Substitutions in a minibinder against a DsrE family protein

The target is a DsrE family protein from an Acidimicrobiia bacterium.

Target sequence: MNKRKIIFYSSTGPDADDGAWRAFRYAERAANADVEAEIVLVGPATGLMRRDARNRLEGKVRDSVDAVLAMDVPIWLSPGCAEYRGVTDVDLKETGAAVREMGEMFQDIAAGAQLFPCDS

Starting binder sequence: SMSKRISRVMANVDLSKADAIDSALNIVRAAIKQNKKQATGKNKKEAAKLQKKYKKAEKRLEKELKKLS

Predicted complex (target, then binder):
């Protein structure tokens, strides 16, 4: 039996009016409740892993992103989206995030992972 | 011991760049805050050890940041 986990899915990036904090806050709370959690970032949300974007974050978004970065919650980025947003290998090393083909997320879902969409 | 994520942060930070150090400081400070929240009676001794290690990392990063100013 593949282990069950929750995948917190977000496309909300650093320039959105609101909502970029949700995937991070929810993953933090799930992990603190001993639920296996990971985050998948697509589209504009991949830009949250750039150092310059992270250093401009404020308030709840900054707090939620920094909290997850201090934890062992996996953070996966869609490869094309990360490249388009200028996420570098240095950004990945500094955050511990990694690019991952979307097919692997679908395989996880087929094996029992639950997708939690965090946009709006 | 220090979490894998904080060990990675300290191993990979570019100490020649102020914005890289600022980013690492934010993450280390978040770890300090989380460790305080999670320090309960059962794990108080281990939490105190981790707090010392995280504070040392914070102080090292603050020292390196001052060198660049």
């Amino acid at each position: 039996m593949n282990k069950r986990k929750i995948i917190f899915y977000s496309s909300t990036g650093p320039d959105a009016d609101d909502g970029a904090w949700r995937a991070f806050r929810y993953a933090e709370r799930a992990a603190n409740a001993d639920v296996e959690a990971e985050i998948v970032l697509v589209g504009p949300a991949t830009g949250l892993m750039r150092r310059d974007a992270r250093n401009r974050l404020e308030g709840k978004v900054r707090d939620s992103v920094d909290a997850v970065l201090a934890m062992d919650v996996p953070i996966w980025l869609s490869p094309g989206c990360a490249e388009y947003r200028g996420v570098t290998d240095v950004d990945l090393k500094e955050t511990g995030a990694a690019v991952r083909e979307m097919g692997e997320m679908f395989q996880d879902i087929a094996a029992g992972a639950q997708l939690f969409p965090c946009d709006s | 011991s220090m979490s894998k994520r904080i060990s990675r942060v300290m191993a990979n930070v570019d100490l020649s760049k102020a914005d890289a150090i600022d980013s690492a400081l934010n993450i280390v400070r978040a770890a300090i805050k989380q460790n305080k929240k999670q320090a309960t009676g059962k794990n108080k001794k281990e939490a105190a050890k981790l707090q010392k290690k995280y504070k040392k990392a914070e102080k090292r990063l603050e020292k390196e940041l001052k060198k660049l100013s």

Every structure here, and every gain, loss or lack of change, is estimated by computation rather than measured.

Round 1. Problem: Binder S23, in helix 2, hydrogen-bonds to target R54. What does S23A do? Solution: Predicted affinity is higher, and this variant becomes the template. Alanine gives up the hydrogen bond and only grazes target R51, R54 and N55. Its strong preference for helices may outweigh the lost bond.

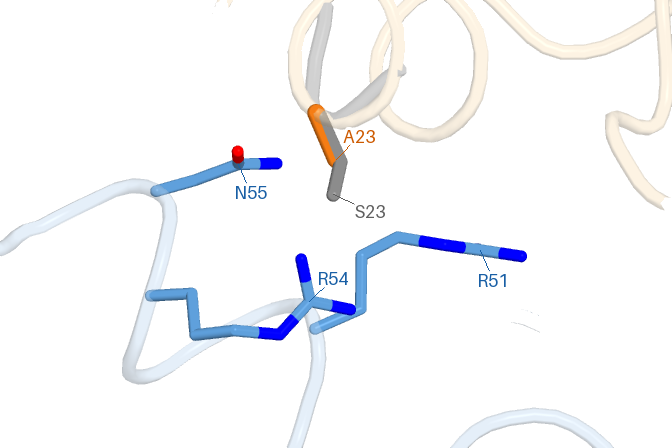
S23A near target R51, R54 and N55, with the old side chain gray, the new one orange and target residues blue. In every panel, a dashed line is a polar contact in that particular model; the discussion ignores those that don't recur across predictions.

Round 2. Problem: In binder helix 1, R8 grazes target K93, while N12 rests against that lysine and hydrogen-bonds to its backbone. A23 lightly touches target R51, R54 and N55. How does R8L+N12G+A23H fare? Solution: Predicted affinity falls sharply, and the template is unchanged. No reliable binding arrangement emerges. Glycine cannot make the asparagine's side-chain bond and histidine may crowd the target, but these effects cannot be separated.

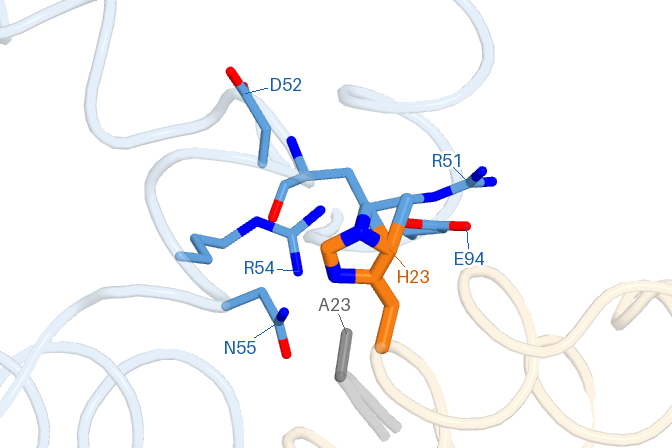
A23H with target R51, D52, R54, N55 and E94.

Round 3. Problem: Binder R5, in helix 1, lies against target L69, A70 and M71 and hydrogen-bonds to the backbone of M71 and T95. N12 and A23 keep their contacts. What follows from R5K+N12S+A23L? Solution: The set is predicted to be strongly deleterious and is dropped. The binder's placement becomes uncertain. Lysine keeps the charge but lacks arginine's broad array of hydrogen-bond donors, which may matter, as may the shorter serine or bulkier leucine.

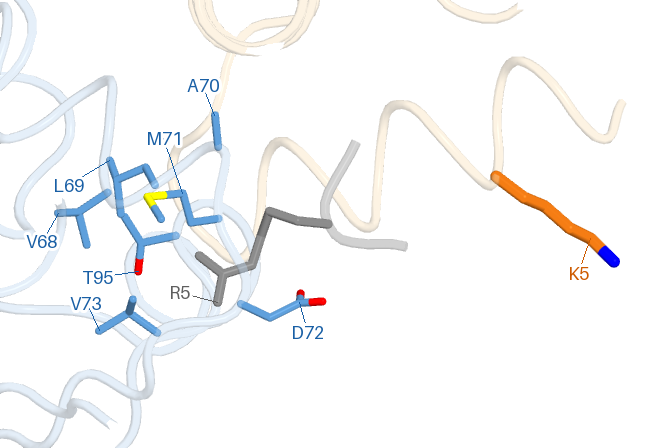
R5K, laid onto the earlier pose, near target L69, A70, M71 and T95.

Round 4. Problem: Binder N12 bonds to the backbone of target K93, and N26, in helix 2, hydrogen-bonds to target R62. What is the effect of N12D+N26R? Solution: Predicted affinity is far lower, so the template stays. The complex cannot be modelled with confidence. Aspartate lacks the amide's hydrogen-bond donor, and the new arginine would face another positive charge. Either could be responsible.

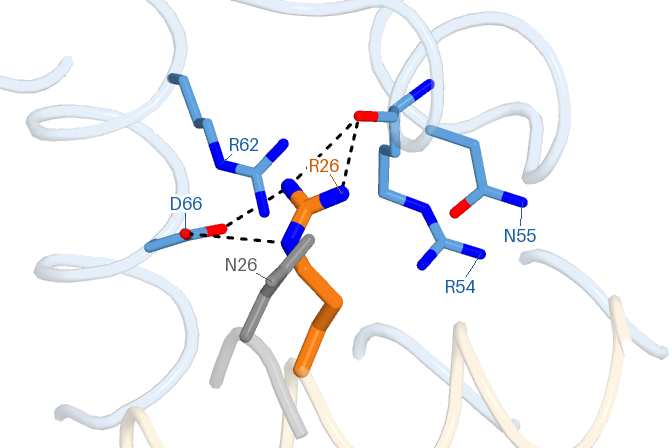
N26R with target R54, N55, R62 and D66.

Round 5. Problem: Binder A30, in helix 2, sits against target D66, and N12 against target K93. How does N12K+A30L compare with the template? Solution: Predicted affinity falls steeply, and the pair is discarded. With no dependable pose, the cause is conjectural: lysine could be repelled by target K93, and leucine could be too large for a spot that alanine already fills.

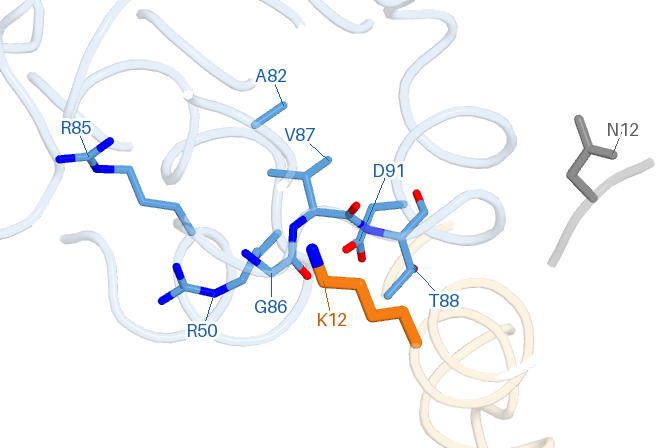
N12K, laid onto the earlier pose, with target residues including R85, G86, V87, T88 and D91.

Round 6. Problem: Binder R8 brushes target K93, and A31, in helix 2, brushes target A70. What happens with R8K+A31P? Solution: The pair is predicted to be highly deleterious and is not kept. No convincing complex forms. Proline is the likelier cause, because it breaks backbone hydrogen bonding within a helix, although neither substitution is tested alone.

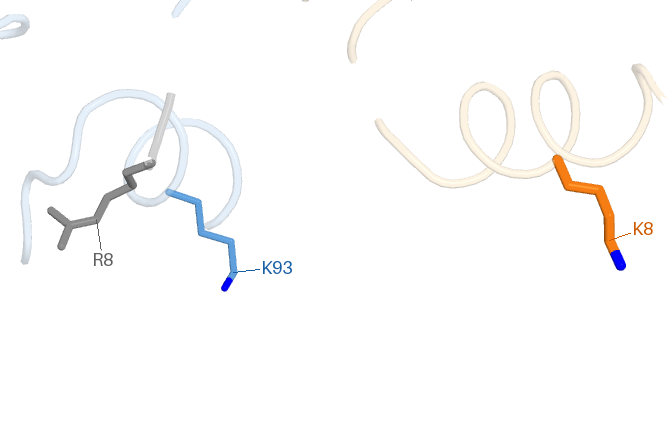
R8K, laid onto the earlier pose, beside target K93.

Round 7. Problem: Binder R5 bonds to the backbone of target M71 and T95, and A31 grazes target A70. D19, in helix 2, lies against target R51 and forms a salt bridge with it, while its backbone bonds to target N55. What does R5F+D19G+A31G do? Solution: Predicted affinity is much lower, and the template stands. The binder finds no well-defined position. Phenylalanine cannot supply arginine's hydrogen bonds, and the glycines remove a charge and may loosen helix 2, so blame cannot be assigned.

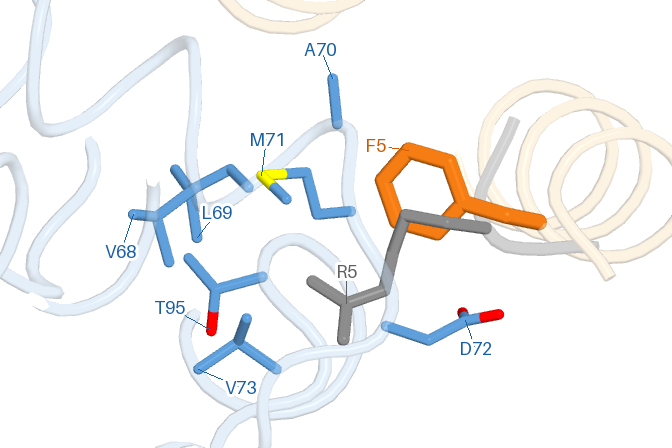
R5F, laid onto the earlier pose, near target L69, A70, M71 and T95.

Round 8. Problem: Binder A20, in helix 2, rests against target R51. What is the result of A20T? Solution: This substitution alone makes predicted affinity fall sharply, and it is set aside. The resulting pose is unreliable. Threonine is larger and branches close to the backbone, so it may fit poorly here or unsettle the helix.

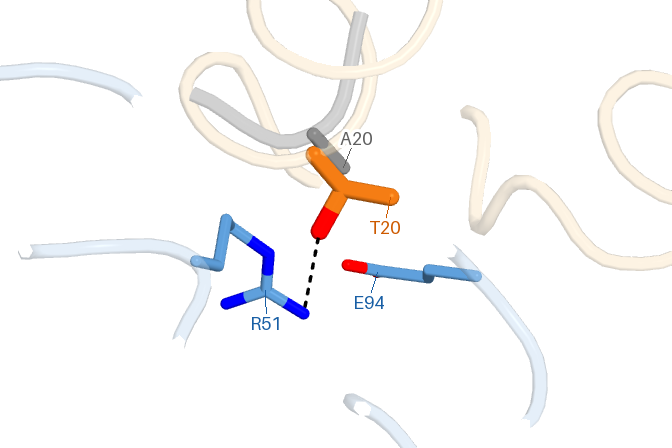
A20T with target R51 and E94.

Round 9. Problem: Binder Q34, in helix 2, hydrogen-bonds to target E28 and lies against target M71. R8 and N12 both meet target K93. How does R8E+N12E+Q34Y perform? Solution: Predicted affinity is far lower, leaving the template in place. No trustworthy interface is modelled. Glutamates might seem suited to a nearby lysine, but glutamate cannot donate a hydrogen bond as N12 can, and tyrosine may not fit where glutamine does.

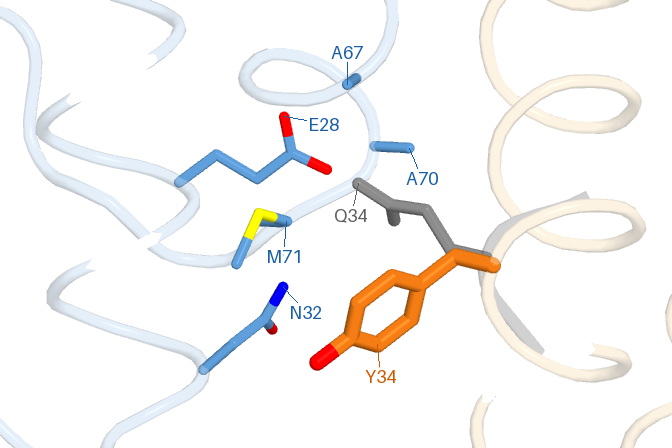
Q34Y, laid onto the earlier pose, with target E28, N32, A67, A70 and M71.

Round 10. Problem: Binder A20 still lies against target R51. What does A20Q do? Solution: Glutamine is predicted to be strongly deleterious and is not adopted. Again the binder cannot be placed reliably. Since glutamine suits helices well, limited room or unwelcome polarity better explains both results at this position.

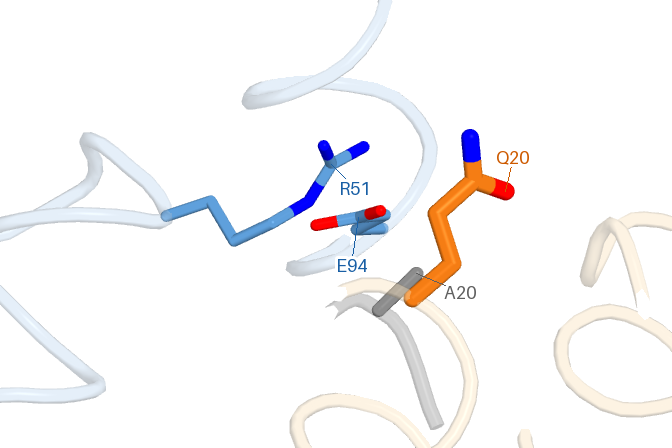
A20Q with target R51 and E94.

Round 11. Problem: Binder D19 pairs with target R51 through its side chain and with target N55 through its backbone. What follows from D19S? Solution: Predicted affinity falls a long way, and the template is retained. The binding mode is no longer clear. Serine cannot form the salt bridge, which suggests that a negative charge near target R51 helps hold the binder.

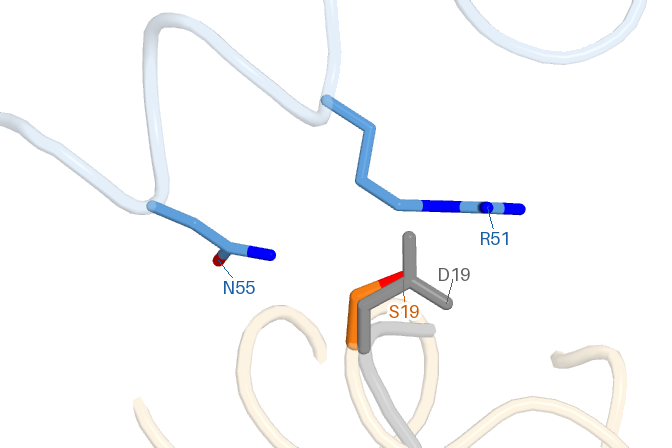
D19S, laid onto the earlier pose, with target R51 and N55.

Round 12. Problem: Binder K4, in helix 1, has no lasting contact with the target. What is the effect of K4E? Solution: Predicted affinity rises, and K4E joins the template. The glutamate lies near target D72, a like charge, so its own contact does not explain the gain. The benefit may be indirect: binder R5 gains a bond to the backbone of target E94 and rests against T95, while no longer packing against L69. Glutamate also tends to stabilize the start of a helix.

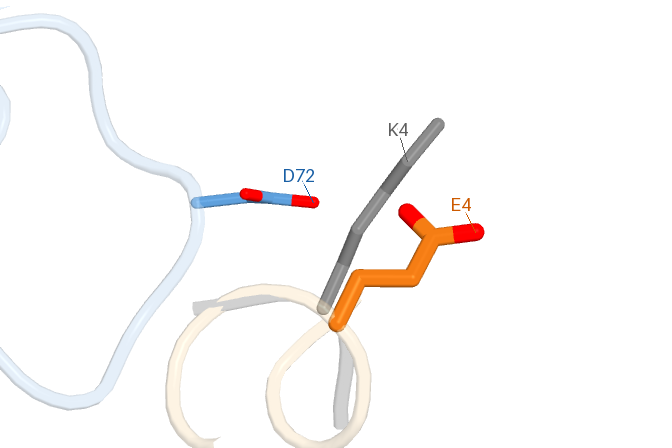
K4E beside target D72.

Round 13. Problem: Binder V13, in a loop, makes no consistent target contact, and D22, in helix 2, grazes target N55. How does V13A+D22K fare? Solution: Predicted affinity is much lower, and the pair is dropped. No credible pose results, and the old contacts offer little explanation. Valine may support the binder's own fold, or the charge reversal may be costly in this setting.

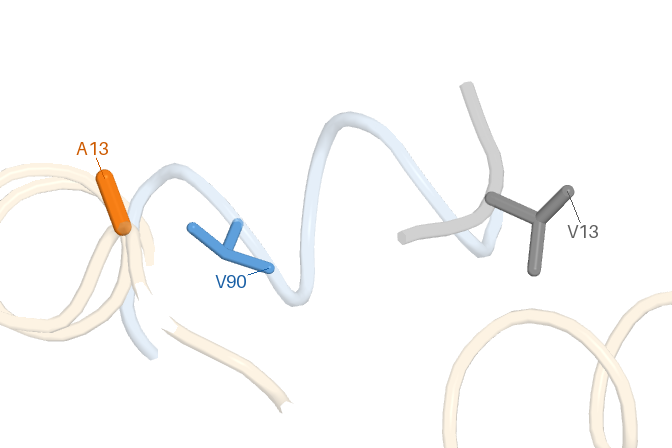
V13A, laid onto the earlier pose, near target V90.

Round 14. Problem: Binder R5 now bonds to the backbone of target L69, E94 and T95 and lies against A70, M71 and T95. Binder N26 bonds to target R62, and A30 meets target D66. What does R5Y+N26Q+A30V do? Solution: The combination is predicted to be severely deleterious, so the template holds. The interface becomes uncertain. Tyrosine probably cannot reproduce arginine's bonding network, but the added bulk at 26 and 30 could also contribute.

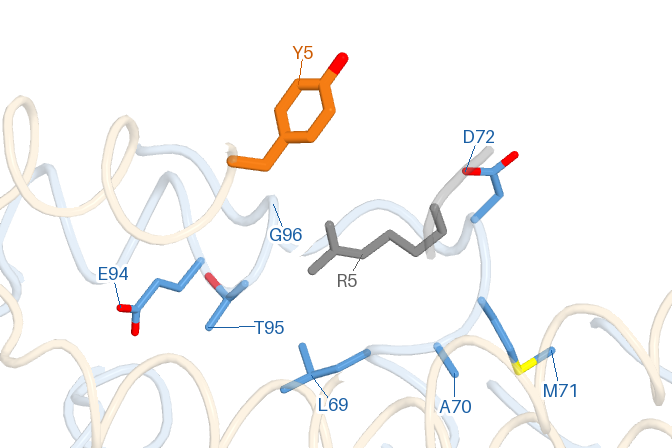
R5Y with target residues including L69, A70, M71, E94 and T95.

Round 15. Problem: Binder K17, in a loop, grazes target R51, and D22 grazes target N55. Binder Y54, in helix 3, has no regular target contact. What results from K17D+D22K+Y54F? Solution: Predicted affinity is higher, and all three are carried forward. Binder D17 forms a salt bridge with target R51, while D19 loses its own and A20 no longer packs there. K22 still only grazes target N55, and F54 stays off the interface. Binder Q34 gains a hydrogen bond and close contact with target E28, and K37 gains a salt bridge to it. Replacing a like charge with an opposite one beside target R51 plausibly helps, though no substitution is isolated. D22K is tolerated here, which casts suspicion on V13A in round 13.

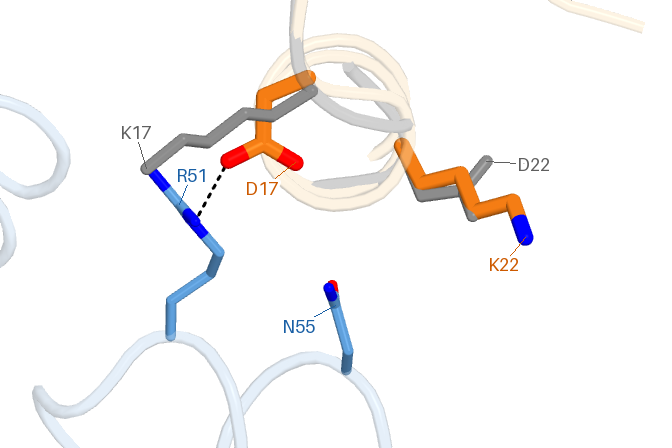
K17D and D22K with target R51 and N55.

Round 16. Problem: Neither binder A11, in helix 1, nor G41, in a loop, keeps contact with the target. How does A11E+G41P compare with the template? Solution: The pair is predicted to be beneficial and enters the template. Neither new residue makes steady target contact, so the interface does not account for the result. Proline may stiffen the loop, and glutamate may pair with the binder's own positive charges.

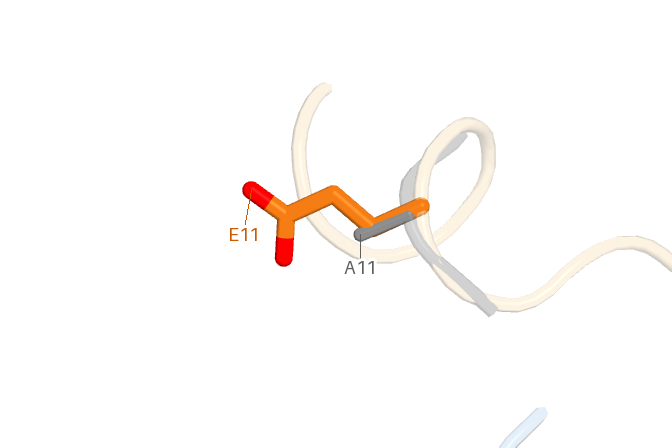
A11E, with no target residue close enough to be drawn.

Round 17. Problem: Binder K37, in helix 2, forms a salt bridge with target E28. What does K37N do? Solution: The substitution is predicted to be roughly neutral, and the template keeps its lysine. Asparagine makes no lasting target contact. Binder Q34 shifts, losing its packing against target E28 and its bond to N32 while settling against A67 and bonding to its backbone. The salt bridge may contribute little, or this shift may compensate.

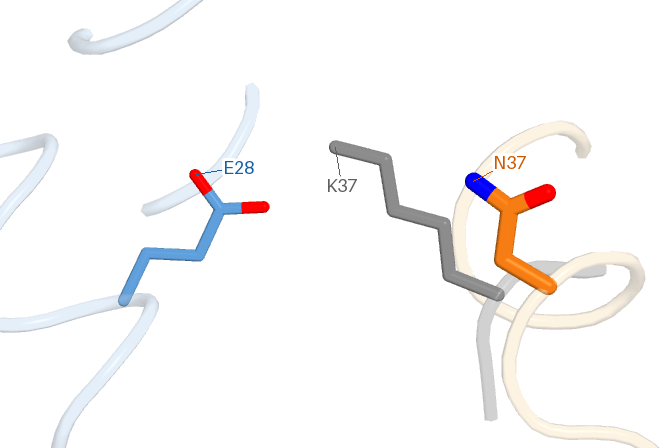
K37N near target E28.

The best design overall comes from round 16 and carries K4E+A11E+K17D+D22K+S23A+G41P+Y54F. Its predicted affinity is far higher than that of the starting binder, and its interface is modelled with confidence.

Final binder sequence: SMSERISRVMENVDLSDADAIKAALNIVRAAIKQNKKQATPKNKKEAAKLQKKFKKAEKRLEKELKKLS

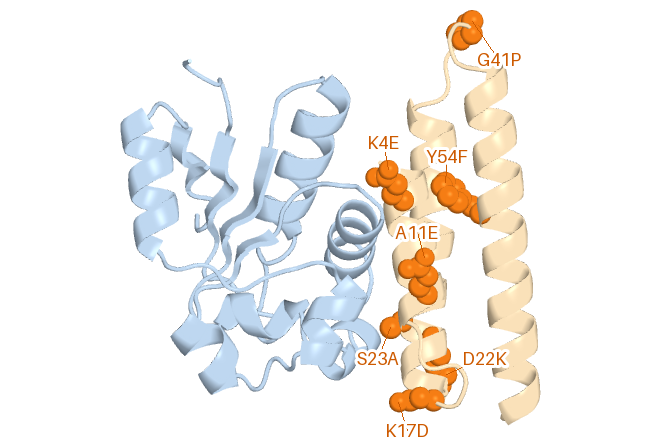
The final complex, with the target pale blue, the binder pale orange and side chains that differ from the start shown as orange spheres.

For this target, the predictions favor hydrogen-bond donors on binder helix 1: arginine at 5 for the backbone of target L69, E94 and T95, and asparagine at 12 for that of target K93. Every variant replacing either fares much worse, though always alongside other substitutions. They also favor an acidic partner for target R51, supplied in the end by binder D17, with D19 retained and bonding through its backbone to target N55.

Along binder helix 2, the predictions favor alanine at 20 and 23, and at 30 against target D66. The best design also keeps nonpolar I27 against target L69 and A70, and amide side chains at 26 for target R62, at 34 for target E28 and N32, and at 38 for target N32. The salt bridge from binder K37 appears optional, while changes without a favorable target contact, such as K4E, can still help. The clearest things to avoid are enlarging binder A20 and removing the charge at 19 with no other partner for target R51. Less certainly, the predictions disfavor bulk at 23 or 30, proline or glycine within helix 2, and trimming V13.